User: The target is a STAS/SEC14 domain-containing protein from Anaerolineae: MRDDGIIVYHFADSRRVTIDKFAETLREHRDAYTAASKAIKRLWYFSDDMMPTPYAVKTAMQLAKEMPPTLRSQIACVLANTRINTMIRYIFTQIDARKDYIHFFDDEASALEWLLTTESPIESP

The starting design is a 64-residue minibinder: MKKITKKEFFKILEENPEEYQKVNIEFKEKFSRLLNADDKELDKLDEEFEKFIKKEIKKLEKKQ

Computed backbone of the complex, before any changes:
């Protein structure tokens, strides 16, 4: 966790064991912040050779479906604007277009600015 | 014969829209089947996608 309370995640690869461990960690943080009634601010990095596999995509879809309606959440994804990363952006757009809690940035500075200056838009999931 | 890493493969896709489109079509096909997949179908989709990517990389290695 950063000094400003932003939780940093690094997607290292698309192996199932990696995805499962990451999902476990995300659920633990989600549950802790939900219980504390705190807004959760998350910064996501992706390995530059990460492939959006069906397993990784299904896991992301399940995590989005499980999101509590009362949790105020922001996820800033740091992703270069490449063709492969367009596939990742497509998935997140399909998963939760209505909630607008997941935003994409080319660099860390713009991601942090959004996380630190914007309140969560979620009164209603 | 030179081996192509995932990073090099992604560079080739960035530079070659036709090669990217092959991967994107396969990805979208797997995504459409994923929406209602149970655990067995998910395993199958994941294996099929991995085999497809490995096959495309091998084809590109031969063209070098």
């Amino acid at each position: 966790m950063r000094d400003d309370g932003i939780i940093v995640y690094h997607f290292a690869d698309s192996r199932r064991v990696t995805i499962d461990k990451f999902a476990e960690t995300l659920r633990e943080h989600r549950d802790a912040y939900t219980a504390a009634s705190k807004a959760i601010k998350r910064l996501w990095y992706f390995s530059d050779d990460m492939m959006p596999t069906p397993y990784a995509v299904k896991t992301a879809m399940q995590l989005a479906k499980e999101m509590p309606p009362t949790l105020r959440s922001q996820i800033a994804c740091v992703l270069a604007n490449t063709r492969i990363n367009t596939m990742i952006r497509y998935i997140f757009t399909q998963i939760d277009a209505r909630k607008d809690y997941i935003h994409f940035f080319d660099d860390e500075a713009s991601a942090l600015e959004w996380l630190l200056t914007t309140e969560s838009p979620i009164e209603s999931p | 014969m030179k081996k192509i890493t995932k990073k090099e493969f992604f560079k080739i896709l960035e530079e070659n829209p036709e090669e990217y489109q092959k991967v994107n079509i396969e990805f979208k096909e797997k995504f459409s089947r994923l929406l209602n997949a149970d655990d067995k179908e998910l395993d199958k989709l994941d294996e099929e996608f991995e085999k497809f990517i490995k096959k495309e990389i091998k084809k590109l290695e031969k063209k070098q």

How does it sit on the target?

Expert: Binder helix 1 lies against the target's loop from Asp48 to Met51 and reaches Thr82, Arg83 and Ile84. Helix 2 crosses a largely hydrophobic target surface that includes Pro54, Val57, Met61, Met87, Tyr90 and Ile91, while helix 3 meets the target around Arg16, Pro54 and Tyr55. All structures and binding changes here are computed predictions, not measurements.

User: What happens with lysine in place of the binder's Asp46?

Expert: Asp46, on helix 3, forms a salt bridge with target Arg16, rests against Tyr55 and hydrogen-bonds to its backbone. Predicted binding is far weaker with lysine, and the mutant cannot be placed reliably. A positive charge facing Arg16 probably turns attraction into repulsion.

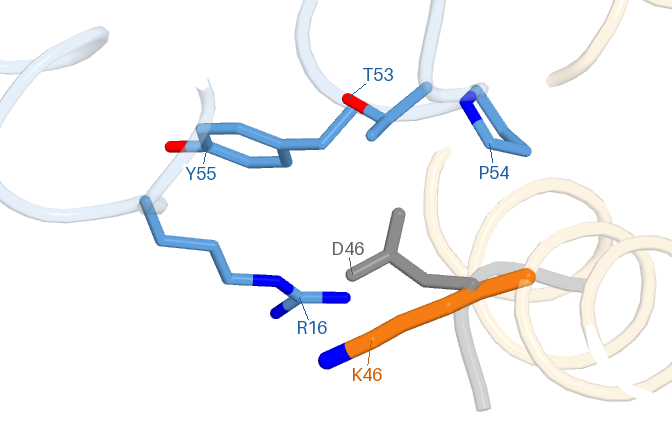
Lysine (orange) in place of Asp46 (gray), with target Arg16, Pro54 and Tyr55 in blue. Only one of the repeated predictions is pictured each time, with dashes for its possible hydrogen bonds; only those that persist from model to model count as bonds in the text.

User: And lysine in place of Leu13?

Expert: This helix 1 leucine touches target Ile84, and its backbone hydrogen-bonds to Arg83. The mutant ranks far lower than the starting design. No dependable complex emerges, perhaps because a charged side chain makes a poor neighbour for the hydrophobic Ile84.

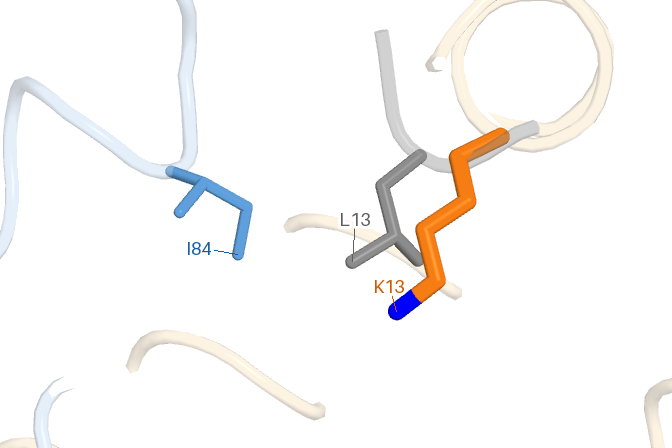
Lysine in place of Leu13, overlaid on the earlier pose beside target Ile84.

User: What about threonine in place of Phe31?

Expert: Phe31, on helix 2, sits among target Val57, Tyr90, Ile91 and Gln94. Predicted affinity rises, making this mutant the best design so far. Thr31 touches only Tyr90, but binder Phe27 now reaches target Thr53 and Val57, and Phe9 meets target Met51. Binder Leu42 and Leu45 leave target Pro54. Removing the bulky ring may let neighbouring side chains settle more closely.

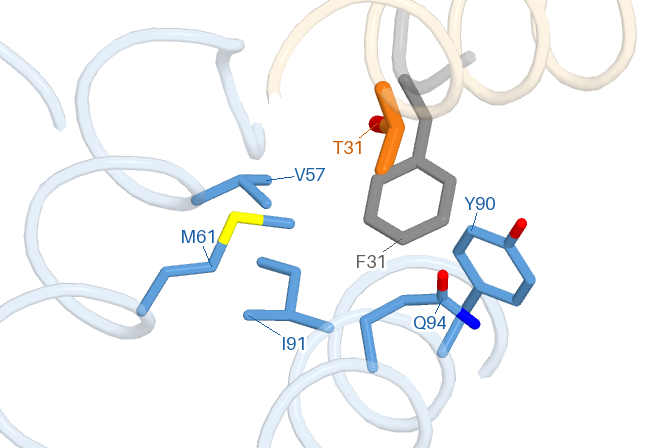
Threonine in place of Phe31, with target Val57, Tyr90, Ile91 and Gln94.

User: Keeping Thr31, what does leucine in place of Glu14 do?

Expert: Glu14, on helix 1, lies against target Thr82 and makes hydrogen bonds with Arg83 that involve the backbones of both residues. The modelled interaction gets much weaker. The binder shifts, bringing Leu14 against target Arg89 and Tyr90, and Phe10 onto target Thr86, Met87 and Tyr90. A leucine side chain cannot hydrogen-bond, so the substitution probably removes an anchor that positions helix 1.

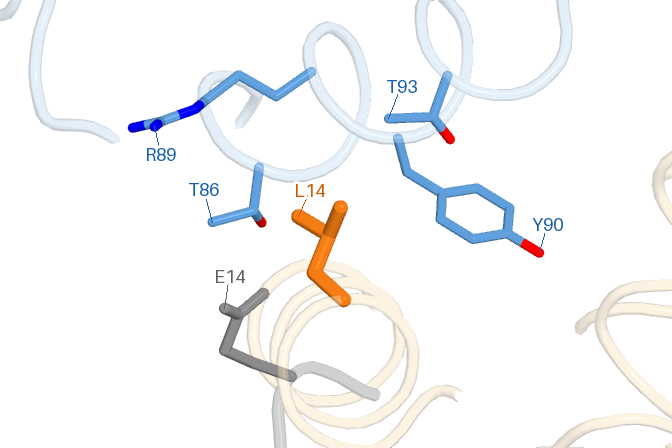
Leucine in place of Glu14, with the old binder overlaid on the new pose near target Arg89 and Tyr90.

User: And glutamine in place of Glu14?

Expert: The same contacts with target Thr82 and Arg83 are at stake, and the mutant ranks lower than the best design so far. Gln14 keeps the bonds to Arg83, adds one to the Ile84 backbone and leans on Ile84 instead of Thr82, while binder Leu13 loses its backbone bond to Arg83. The missing charge may matter, since exposed backbone amides at the start of a helix tend to welcome a carboxylate.

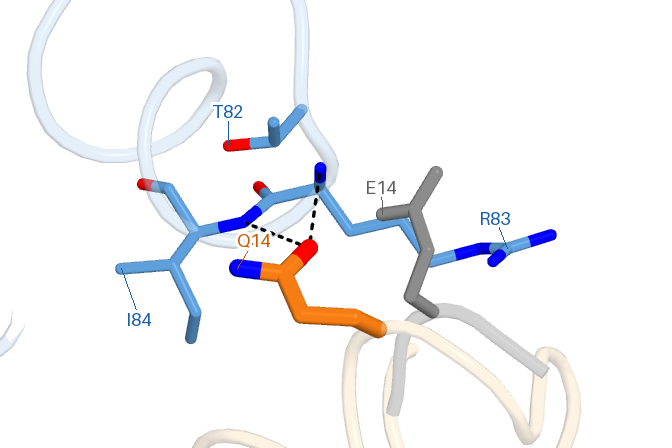
Glutamine in place of Glu14, with target Thr82, Arg83 and Ile84.

User: How about serine in place of Glu14?

Expert: This puts a short polar side chain where glutamate meets target Thr82 and Arg83. Predicted affinity falls sharply, and the binder's position becomes uncertain. Serine lacks the charge and is probably too short to reach the target backbone. Glu14 stays.

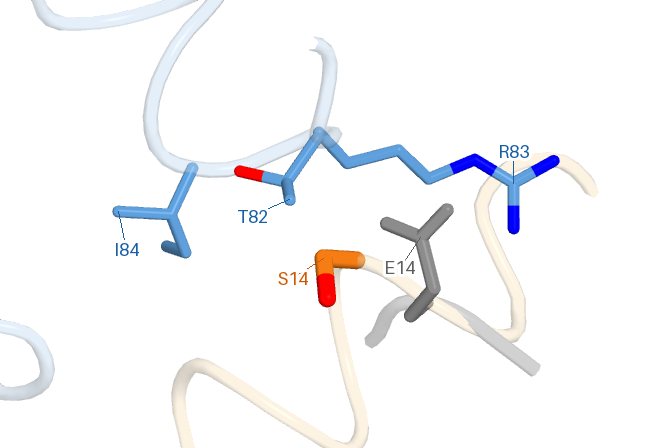
Serine in place of Glu14, overlaid on the earlier pose with target Thr82, Arg83 and Ile84.

User: What comes of isoleucine in place of Tyr20?

Expert: Tyr20, on helix 2, hydrogen-bonds to the backbone of target Arg83 and lies against Arg83 and Met87. The mutant underperforms badly in silico. Ile20 touches Arg83 and Ile84 but gives up the hydrogen bond and Met87, and binder Leu13 and Glu14 also lose bonds to Arg83. Tyrosine's long ring and hydroxyl seem to hold this polar cluster together.

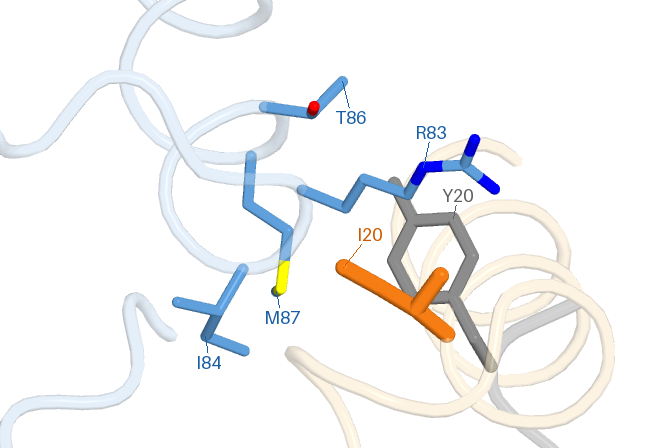
Isoleucine in place of Tyr20, with target Arg83, Ile84 and Met87.

User: And threonine in place of Asp43?

Expert: Asp43, on helix 3, forms a salt bridge with target Arg16. Predicted binding is weaker after the substitution. Thr43 finds no consistent partner, and binder Asp46 no longer rests against Arg16. Losing a negative charge beside a basic part of the target is the likely cost.

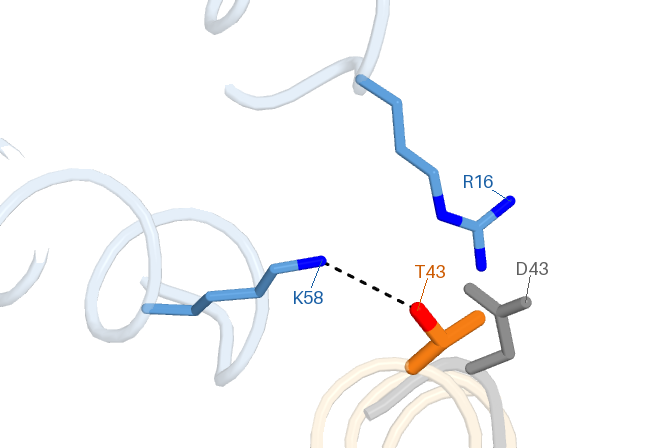
Threonine in place of Asp43, with target Arg16 and Lys58.

User: What about leucine in place of Lys28?

Expert: In the best design so far, this helix 2 lysine lies against target Tyr90. The mutant ranks much lower and has no trustworthy placement. A flexible, charged chain may suit the tyrosine ring better than a branched hydrophobic one, though that contact hardly explains so large a drop.

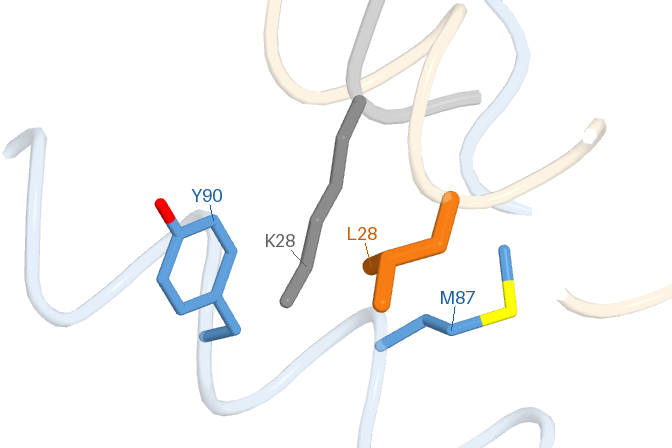
Leucine in place of Lys28, with target Met87 and Tyr90.

User: How does valine in place of Tyr20 fare?

Expert: It replaces the ring that touches target Arg83 and Met87 and bonds to the Arg83 backbone. The modelled interaction gets far weaker. Val20 touches only Arg83, without the hydrogen bond, and helix 1 loses contacts with target Asp48, Asp49 and Met51. Like isoleucine, valine apparently lacks the reach and polar tip this site favors.

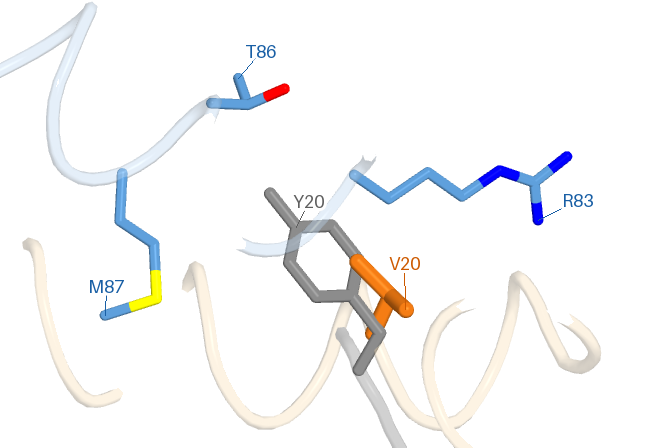
Valine in place of Tyr20, with target Arg83, Thr86 and Met87.

User: And serine in place of Lys30?

Expert: Lys30, on helix 2, rests on target Pro54. With serine, predicted affinity falls steeply, and the complex is too uncertain to read. Lysine's long hydrocarbon stretch may cover the proline in a way serine cannot.

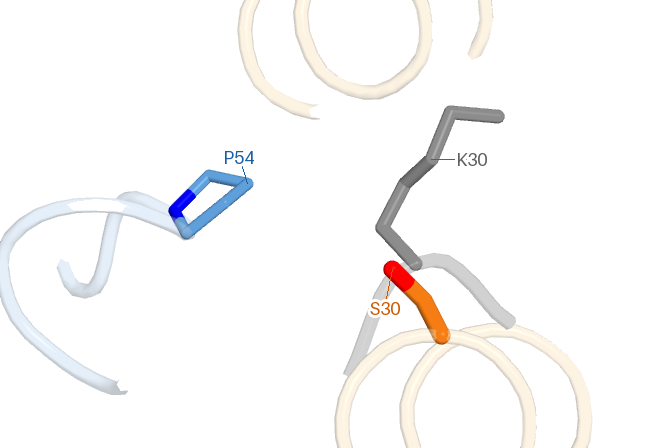
Serine in place of Lys30, with target Pro54.

User: What happens with methionine in place of Leu34?

Expert: Leu34, on helix 2, contacts target Pro54, Val57 and Met61, and its backbone hydrogen-bonds to Lys58. This mutant outperforms the best design so far in silico and takes its place. Met34 keeps only Val57 and Met61, and the binder shifts: its Lys7 gains a salt bridge with target Asp49, and its Phe10 leaves Asp48 and reaches Pro52. Flexible, unbranched methionine may permit a better overall fit, since its own contacts do not explain the gain.

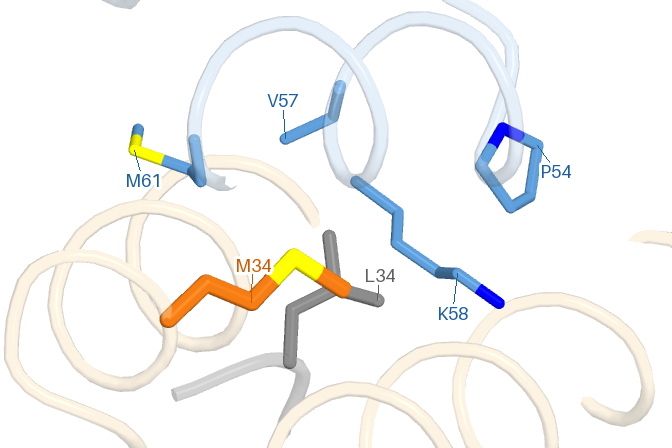
Methionine in place of Leu34, with target Pro54, Val57, Lys58 and Met61.

User: With Thr31 and Met34 carried forward, what about histidine in place of Asp46?

Expert: In the shifted pose, Asp46 lies against target Lys58. Histidine makes predicted binding much weaker and leaves the docking unresolved. Together with the lysine mutant, this suggests that position 46 needs a small acidic side chain near the target's basic residues.

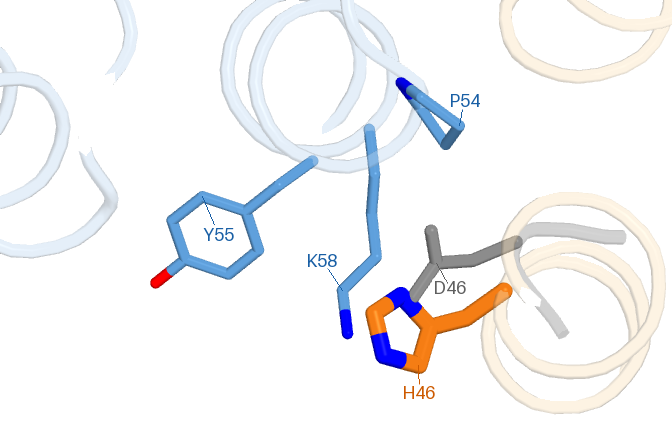
Histidine in place of Asp46, overlaid on the earlier pose with target Pro54, Tyr55 and Lys58.

User: And isoleucine in place of Lys11?

Expert: Lys11, on helix 1, forms a salt bridge with target Asp49 and touches Met51. The mutant ranks far lower, with no reliable arrangement of the two chains. Isoleucine cannot pair with Asp49, which probably loosens helix 1 from this acidic loop.

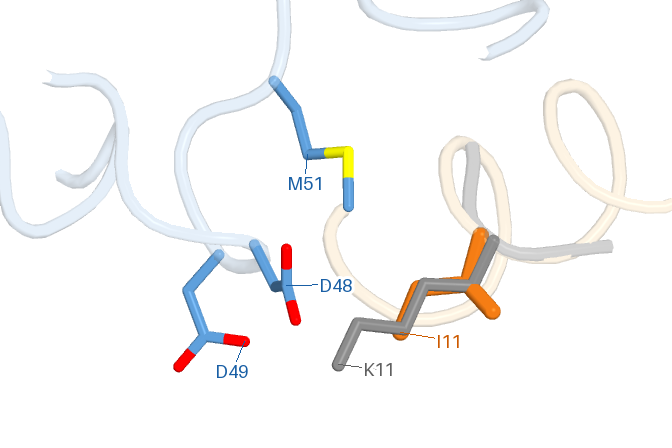
Isoleucine in place of Lys11, overlaid on the earlier pose with target Asp48, Asp49 and Met51.

User: What does tyrosine in place of Phe49 do?

Expert: Phe49, on helix 3, sits against target Pro54. Predicted affinity falls a long way, and where the mutant would sit is unclear. The added hydroxyl may crowd the interface or be buried without a partner.

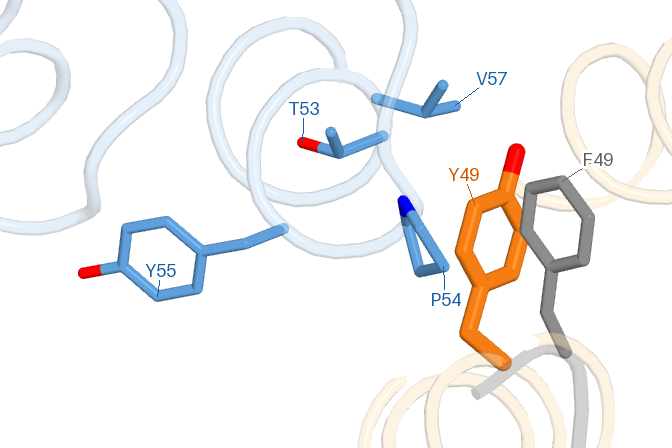
Tyrosine in place of Phe49, overlaid on the earlier pose with target Thr53, Pro54 and Tyr55.

User: How about glutamate in place of Asp43?

Expert: Asp43 now forms its salt bridge with target Lys58. The mutant ranks about the same, so aspartate stays. Glu43 keeps that bridge, which, alongside the threonine result, suggests that charge matters more here than length.

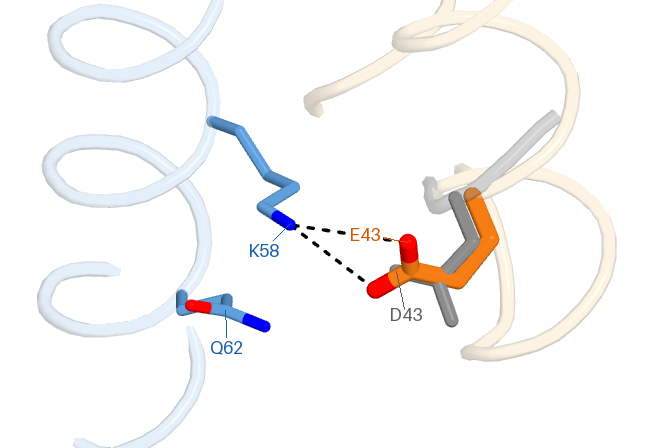
Glutamate in place of Asp43, with target Lys58 and Gln62.

User: Which design is best overall?

Expert: The one with threonine in place of Phe31 and methionine in place of Leu34. It ranks far higher than the start, and its interface is predicted with confidence. Its sequence is: MKKITKKEFFKILEENPEEYQKVNIEFKEKTSRMLNADDKELDKLDEEFEKFIKKEIKKLEKKQ

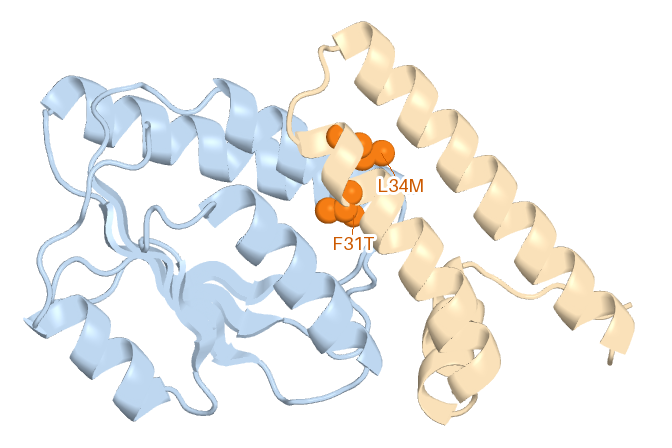
The final complex, with the target pale blue, the binder pale orange, and binder Thr31 and Met34 as orange spheres.

User: So what does this target want from a binder?

Expert: The predictions favor a hydrophobic centre flanked by polar anchors. On helix 2, Phe27, a small Thr31 and a flexible Met34 together cover target Val57, Met61, Met87, Tyr90 and Ile91. On helix 3, Phe49 meets target Pro54 and is preferred without a hydroxyl.

Around that centre, they favor glutamate at binder position 14 and tyrosine at 20, both bonding to the backbone of target Arg83. Charges are best matched: binder Lys7 and Lys11 face target Asp49, while Asp46 and either acid at 43 face target Lys58.

They disfavor uncharged replacements for Glu14, short branched side chains at 20, isoleucine at 11 and loss of the acid at 43 or 46. Lysine at 13, leucine at 28 and serine at 30 also rank far lower, though all were tried before Met34 shifted the pose. Bulk alone is no guide, since at position 31 the predictions prefer threonine to a phenylalanine ring.